Client: The target is a cell wall biosynthesis glycosyltransferase from an unclassified Phenylobacterium, possibly just one domain of it: MISVVIPAAQAVRDLAGLLPALVPAVVSGLVREAILVDPAPDGAMLAICEDSGAGLASDLASALERARGELILALPPALRLRPGWEESLRRHLESGGGPALVCAAPPSLIERLTGPRLAGVLLPADRARERKPADLAGLRRRLGRAALLT

The starting minibinder is: MSEELRKEFEEGFFEAAKETLKEGDKNAFRERMTGYYMFLLVVEDGVSLEELRKNKDKIKELADKWIEEKFPNFDEDFEELRKEVLKEYEEEQ

Predicted structure:
């Protein structure tokens, strides 16, 4: 099962586009939990966590330490998951897939040259915890070459 | 959730769904609406994720009814509904 981890500081509006897309994945059993990362949560962030049941951690490393899933899916809050993302991810895992980038849509021409601007990072939880990563970009850089899932 | 936070979520949700409306992909929009319905059950009505999982087929049926109530004849009239939703969104800005 997957623990979703989201750097959510000052991103309440972006979460409105992300959290609803995760609920079906929790219902289907693909996602075990979501943990929001916010070092200084305001009342809105606290209410979101309380009402949705999402976890709240002060930093990425803390979120990864408490994560209960064998796999981590770290998502930028602005990532817009398309319908079918669950099935694409399941197929990847069933094929024995390794670390991957989860993309919202087919990349633009420029993004094909530079890599997707926004992507989720999928990797084993024990690997994600190594070296106490500070941010999502650092975690993404550790993948090197990775499968692109859409 | 407060009324202000609910409005912020609704606006953010429609912003996120805008691309599927622009592309004319009615199945993608329906799936986003279903996810939002389930999210509202959790945050507004206190339905647990375990309750959603246990009743997923019934919840899907209720979500489809909820979509039909908001957008009568959704499958037949998607293009007209798409135009109305996009116009309403633009006017709220």
């Amino acid at each position: 099962m997957i623990s979703v981890v989201i750097p959510a500081a000052q991103a309440v509006r972006d979460l409105a586009g992300l959290l609803p897309a995760l609920v079906p994945a929790v219902v289907s059993g693909l996602v075990r939990e979501a943990i929001l990362v916010d070092p200084a949560p305001d009342g809105a962030m606290l209410a979101i966590c309380e009402d949705s049941g999402a976890g709240l951690a002060s930093d990425l490393a803390s979120a990864l330490e408490r994560a209960r899933g064998e796999l981590i899916l770290a998502l930028p809050p602005a990532l817009r998951l398309r319908p079918g993302w669950e099935e694409s991810l399941r197929r990847h895992l069933e094929s024995g897939g390794g670390p991957a980038l989860v993309c919202a849509a087919p990349p633009s021409l420029i993004e094909r040259l530079t890599g997707p601007r926004l992507a989720g990072v999928l990797l084993p939880a024990d690997r994600a915890r190594e070296r106490k990563p500070a941010d999502l970009a650092g975690l993404r850089r550790r993948l090197g070459r990775a499968a692109l899932l859409t | 959730m407060s009324e202000e936070l609910r409005k912020e979520f609704e606006e953010g949700f429609f912003e996120a769904a805008k691309e599927t409306l622009k592309e004319g992909d009615k199945n993608a929009f329906r799936e986003r609406m279903t996810g939002y319905y389930m999210f509202l059950l959790v945050v507004e009505d206190g339905v647990s994720l375990e309750e959603l999982r246990k009743n997923k087929d019934k919840i899907k049926e209720l979500a489809d009814k909820w979509i039909e109530e908001k957008f009568p004849n959704f499958d037949e009239d998607f293009e007209e509904l798409r135009k109305e939703v996009l116009k309403e969104y633009e006017e709220e800005q």

Consultant: All structures and binding outcomes here are computed predictions, with no experiment behind them.

Client: Might the Phe9 to Met mutant be expected to bind the target more poorly?

Consultant: No; it should bind better, and it becomes the running best. In the binder's first helix, Phe9 rests against the target's Leu15, Ala16 and Ile48. The flexible Met stays hydrophobic and keeps Ala16 and Ile48, but loses Leu15, and the binder's Met1 loses its packing against the target's Asp51. These contacts don't explain the gain.

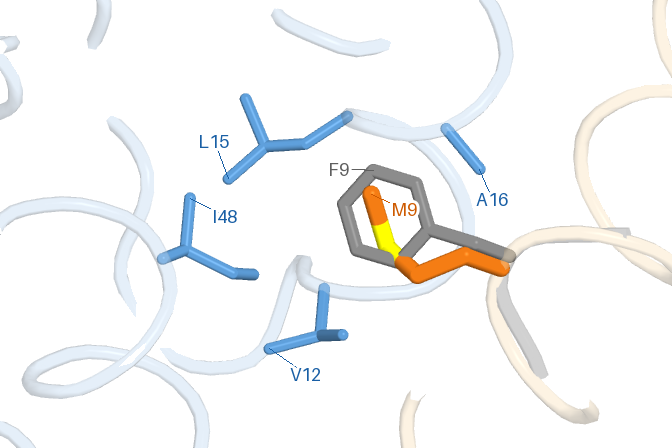
Phe9 to Met, with the old side chain gray, the new one orange, and target residues Val12, Leu15, Ala16 and Ile48 blue. These views use one predicted model apiece and draw its polar contacts as dashes; the text goes by what most predictions agree on, which may be fewer bonds.

Client: With Tyr36 to Asn, is binding tightened or loosened?

Consultant: Greatly loosened, by the look of the prediction. Tyr36, in the second helix, lies against the target's Pro20, which the small, polar Asn hardly reaches. The binder's Phe13 picks up Pro20, while its Met9 loses the target's Ile48. The proline's nonpolar ring probably needs broader cover than Asn offers.

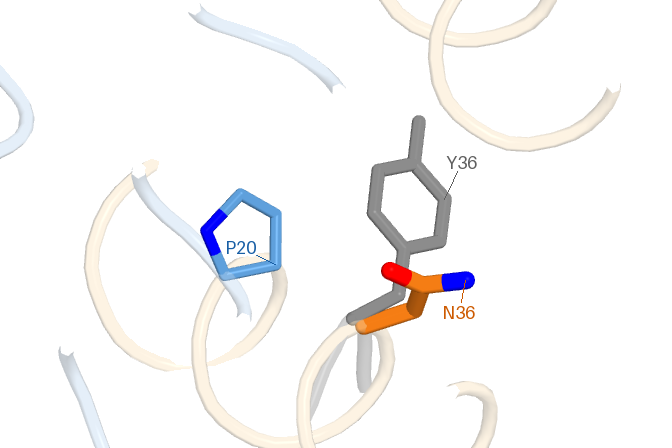
Tyr36 to Asn, beside the target's Pro20.

Client: Tell me plainly whether Gly12 to Ala helps or harms binding.

Consultant: Harms, as modelled. Gly12, in the first helix, only skims the target's Arg13, Ala16 and Gly17. Ala presses against Arg13, and the binder's Phe13 gains Pro20. However, the binder loses its Glu11 salt bridge to Arg13 and its Glu31 contact with Pro83. Even a methyl group may crowd this close approach.

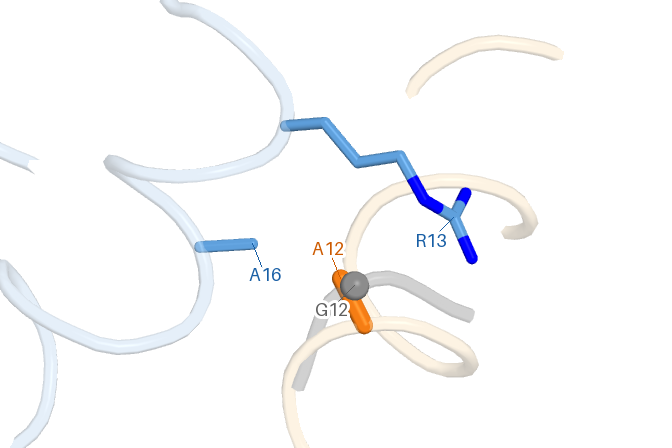
Gly12 to Ala, with the target's Arg13 and Ala16.

Client: Would you expect Glu10 to Lys to weaken binding?

Consultant: No; predicted binding is similar, so the running best stands. Neither side chain at this first-helix position holds any lasting contact with the target, which may be why reversing the charge matters little. A salt bridge appears between the binder's Glu19 and the target's Arg82, without a clear benefit.

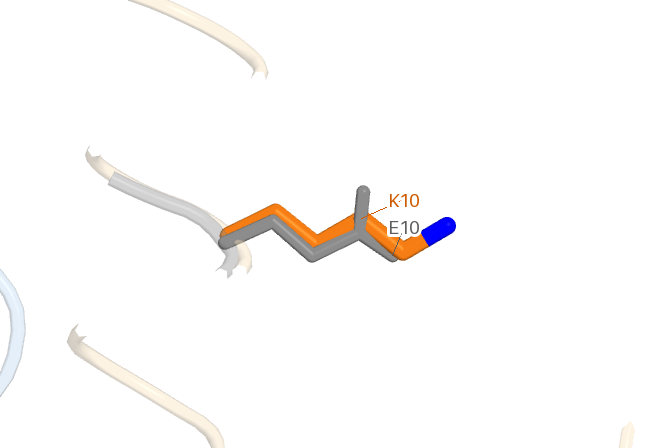
Glu10 to Lys, with no target residue close enough to draw.

Client: Does Glu8 to Gln tighten or loosen binding?

Consultant: Seemingly neither, in the model, so it is not kept. Glu8, in the first helix, brushes the target's Val12 and Arg13, and Gln brushes only Val12. The negative charge appears dispensable here, despite the nearby arginine.

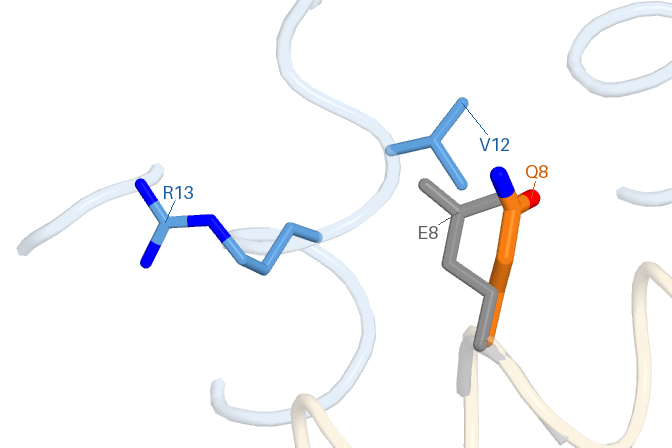
Glu8 to Gln, near the target's Val12 and Arg13.

Client: Is Tyr36 to Phe a help or a harm?

Consultant: Neither, really, for predicted binding, and Tyr stays. Phe covers the target's Pro20 as Tyr does. Taken with the Asn mutant, this suggests that the aromatic ring does the work and the hydroxyl adds little.

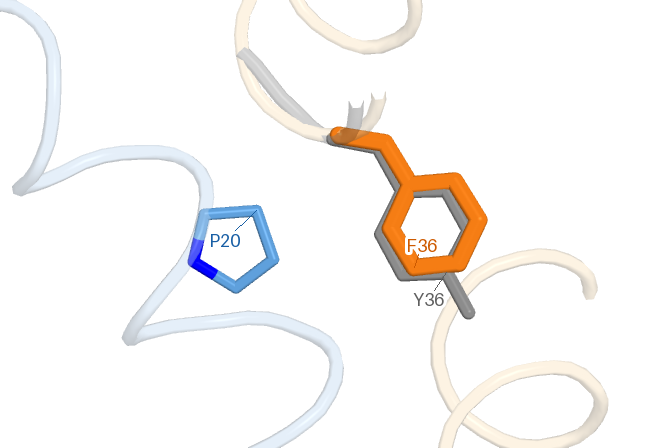
Tyr36 to Phe, beside the target's Pro20.

Client: Might Phe39 to Asn make for poorer binding?

Consultant: Yes, far poorer binding is expected. Phe39, in the second helix, sits against the target's Leu19, Pro20 and Val23. With Asn, the binder cannot be placed reliably on the target, so there are no new contacts to read. A small polar group probably cannot replace the ring on this hydrophobic patch.

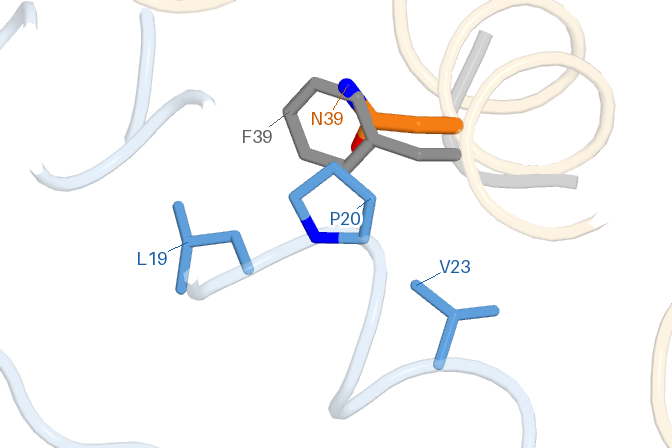
Phe39 to Asn, laid onto the earlier design's pose, with the target's Leu19, Pro20 and Val23.

Client: With Arg53 to Phe, is the hold tighter or looser?

Consultant: Looser, going by the prediction. Arg53, in the third helix, donates a hydrogen bond to the backbone of the target's Val26 and leans on Val27. Phe keeps the Val27 contact, but its ring cannot donate that bond, which likely accounts for the loss.

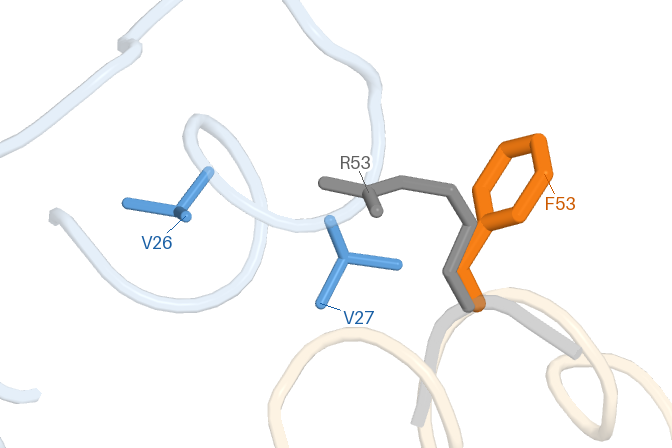
Arg53 to Phe, with the target's Val26 and Val27.

Client: Plainly, does Met38 to Pro help or harm?

Consultant: It harms predicted binding. Met38, in the second helix, touches the target's Val23 and Pro24, whereas Pro reaches only Val23. Proline lacks the backbone NH that a helix uses for hydrogen bonding, so local strain may matter more than the missing contact.

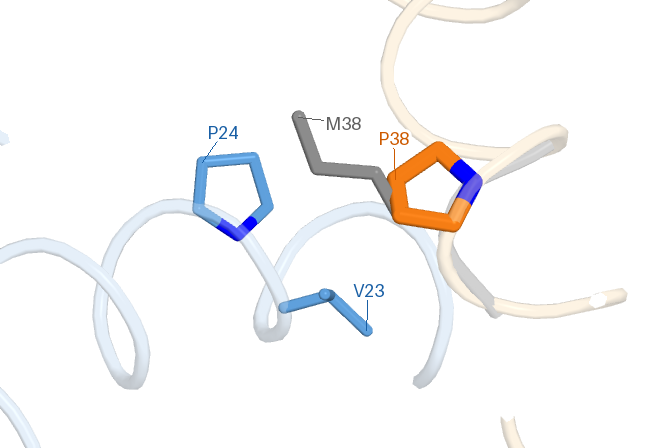
Met38 to Pro, with the target's Val23 and Pro24.

Client: Should Val43 to Ala be expected to bind more poorly?

Consultant: No; binding should be similar, and Val stays. Val43, in the second helix, meets the target's Asp51 and Ser52, while the shorter Ala meets only Asp51. Hydrophobic bulk seems to earn little against these polar residues.

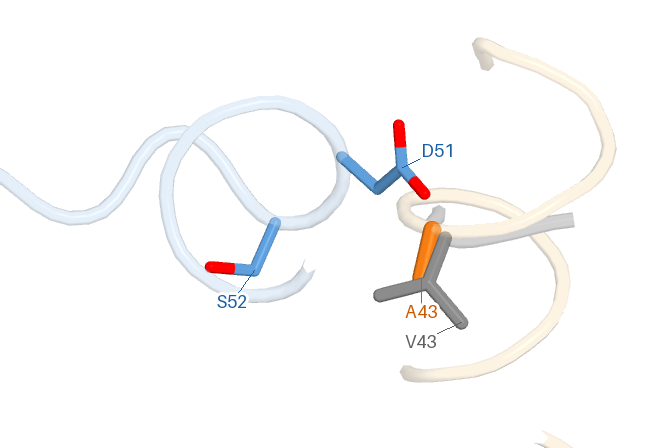
Val43 to Ala, with the target's Asp51 and Ser52.

Client: And with Met38 to Leu, is binding tightened or loosened?

Consultant: Seemingly neither, as computed, so Met remains. Leu keeps the target's Val23 and gives up Pro24, just as proline does, but it suits a helix well. That supports the inference that proline's trouble lies in its backbone.

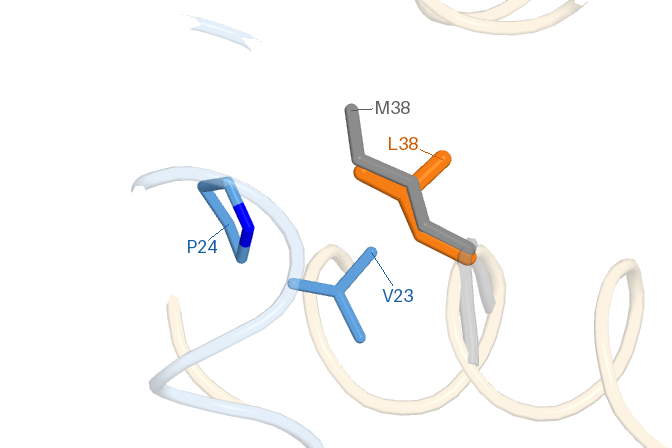
Met38 to Leu, with the target's Val23 and Pro24.

Client: Tell me whether Thr20 to Val helps or harms.

Consultant: Helps, by prediction, and this mutant becomes the running best. Neither residue at this first-helix position stays in touch with the target. The salt bridge from the binder's Glu19 to the target's Arg82 appears, but it also comes with Glu10 to Lys, without a gain. Swapping a hydroxyl for a methyl may improve the binder's own packing, though the contacts leave the cause open.

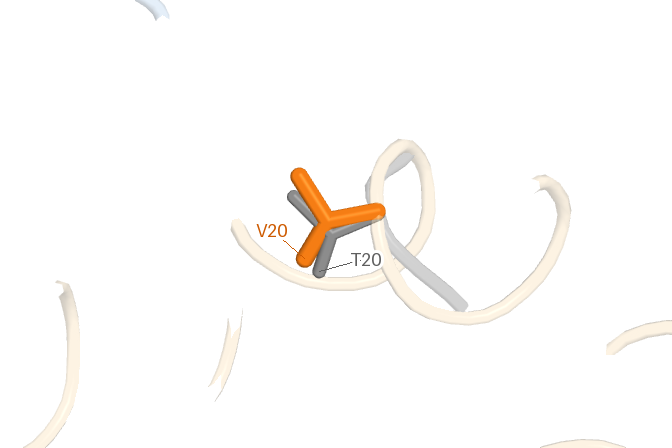
Thr20 to Val, with no target residue close enough to draw.

Client: Might changing Met9 back to Phe now weaken binding?

Consultant: No; it should bind much like the running best, which keeps Met. Phe holds the target's Ala16 and Ile48 and adds Val12 and Leu15, yet the wider contact brings no clear gain. Met's earlier advantage does not show with Val20 present, so either hydrophobic side chain seems to serve.

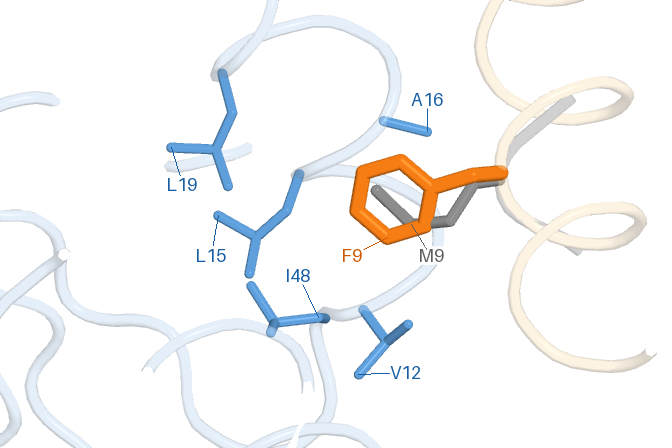
Met9 to Phe, with the target's Val12, Leu15, Ala16, Leu19 and Ile48.

Client: Does Met9 to Lys tighten binding or loosen it?

Consultant: It loosens it sharply, by the look of the model. Lys keeps the target's Ala16 but loses Ile48. The binder also loses Met1's backbone hydrogen bond to Asp51, Leu5's contact with Ala44 and Glu19's salt bridge to Arg82, while its own Ala16 gains the target's Gly17. A charge in this nonpolar patch probably unsettles the first helix's fit.

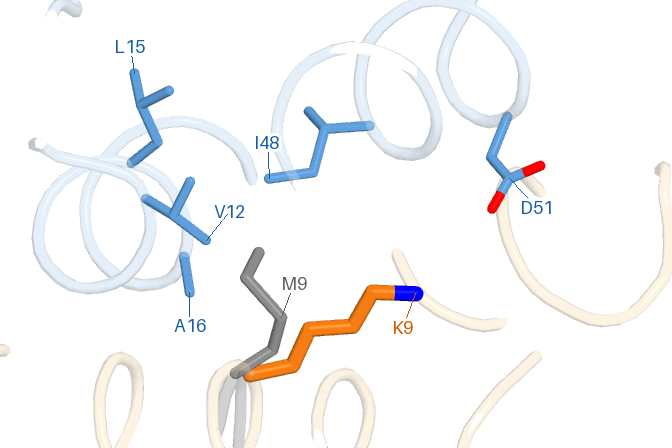
Met9 to Lys, with the target's Val12, Leu15, Ala16, Ile48 and Asp51.

Client: Does Phe39 to Asp help or harm?

Consultant: It harms predicted binding severely. As with Asn, no trustworthy bound arrangement emerges. Asp removes the ring that covers the target's Leu19, Pro20 and Val23, and burying its charge there would likely be costly.

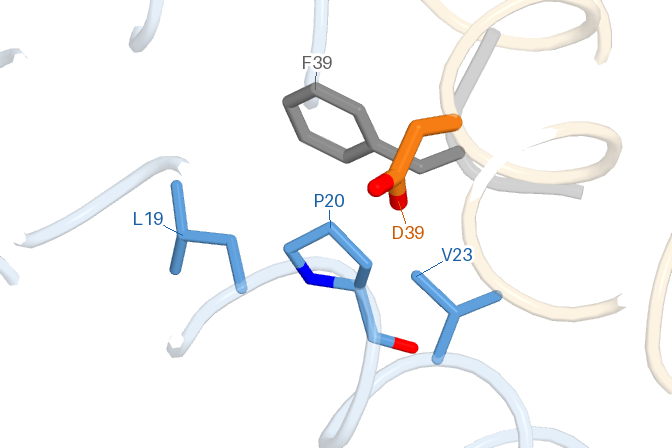
Phe39 to Asp, laid onto the earlier design's pose, with the target's Leu19, Pro20 and Val23.

Client: Which design is best overall?

Consultant: The one carrying Phe9 to Met and Thr20 to Val. It is predicted to bind better than the start, with a confidently modelled interface: MSEELRKEMEEGFFEAAKEVLKEGDKNAFRERMTGYYMFLLVVEDGVSLEELRKNKDKIKELADKWIEEKFPNFDEDFEELRKEVLKEYEEEQ

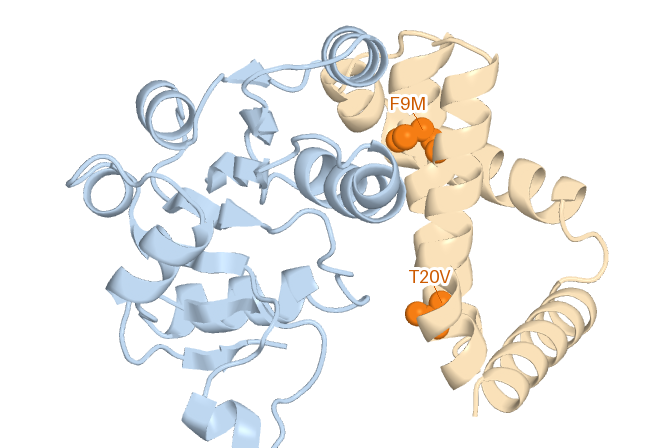
The whole final complex, with the target pale blue, the binder pale orange, and the changed side chains Met9 and Val20 as orange spheres.

Client: What does this target want from a binder?

Consultant: The predictions favor hydrophobic cover for its helical face. That means Phe at binder position 39 against the target's Leu19, Pro20 and Val23, Tyr or Phe at 36 over Pro20, and Met or Phe at 9 against Ala16 and Ile48. Met or Leu suits position 38, beside the target's Val23.

Around that core, they favor the binder's Arg53 for its hydrogen bond to the target's Val26 backbone, Gly12 where the chains come close, and Val20 away from direct contact. Binder positions 8, 10 and 43 tolerate the edits tried. They disfavor small polar residues at 36 and 39, charge at 9 or 39, proline at 38, and added bulk at 12.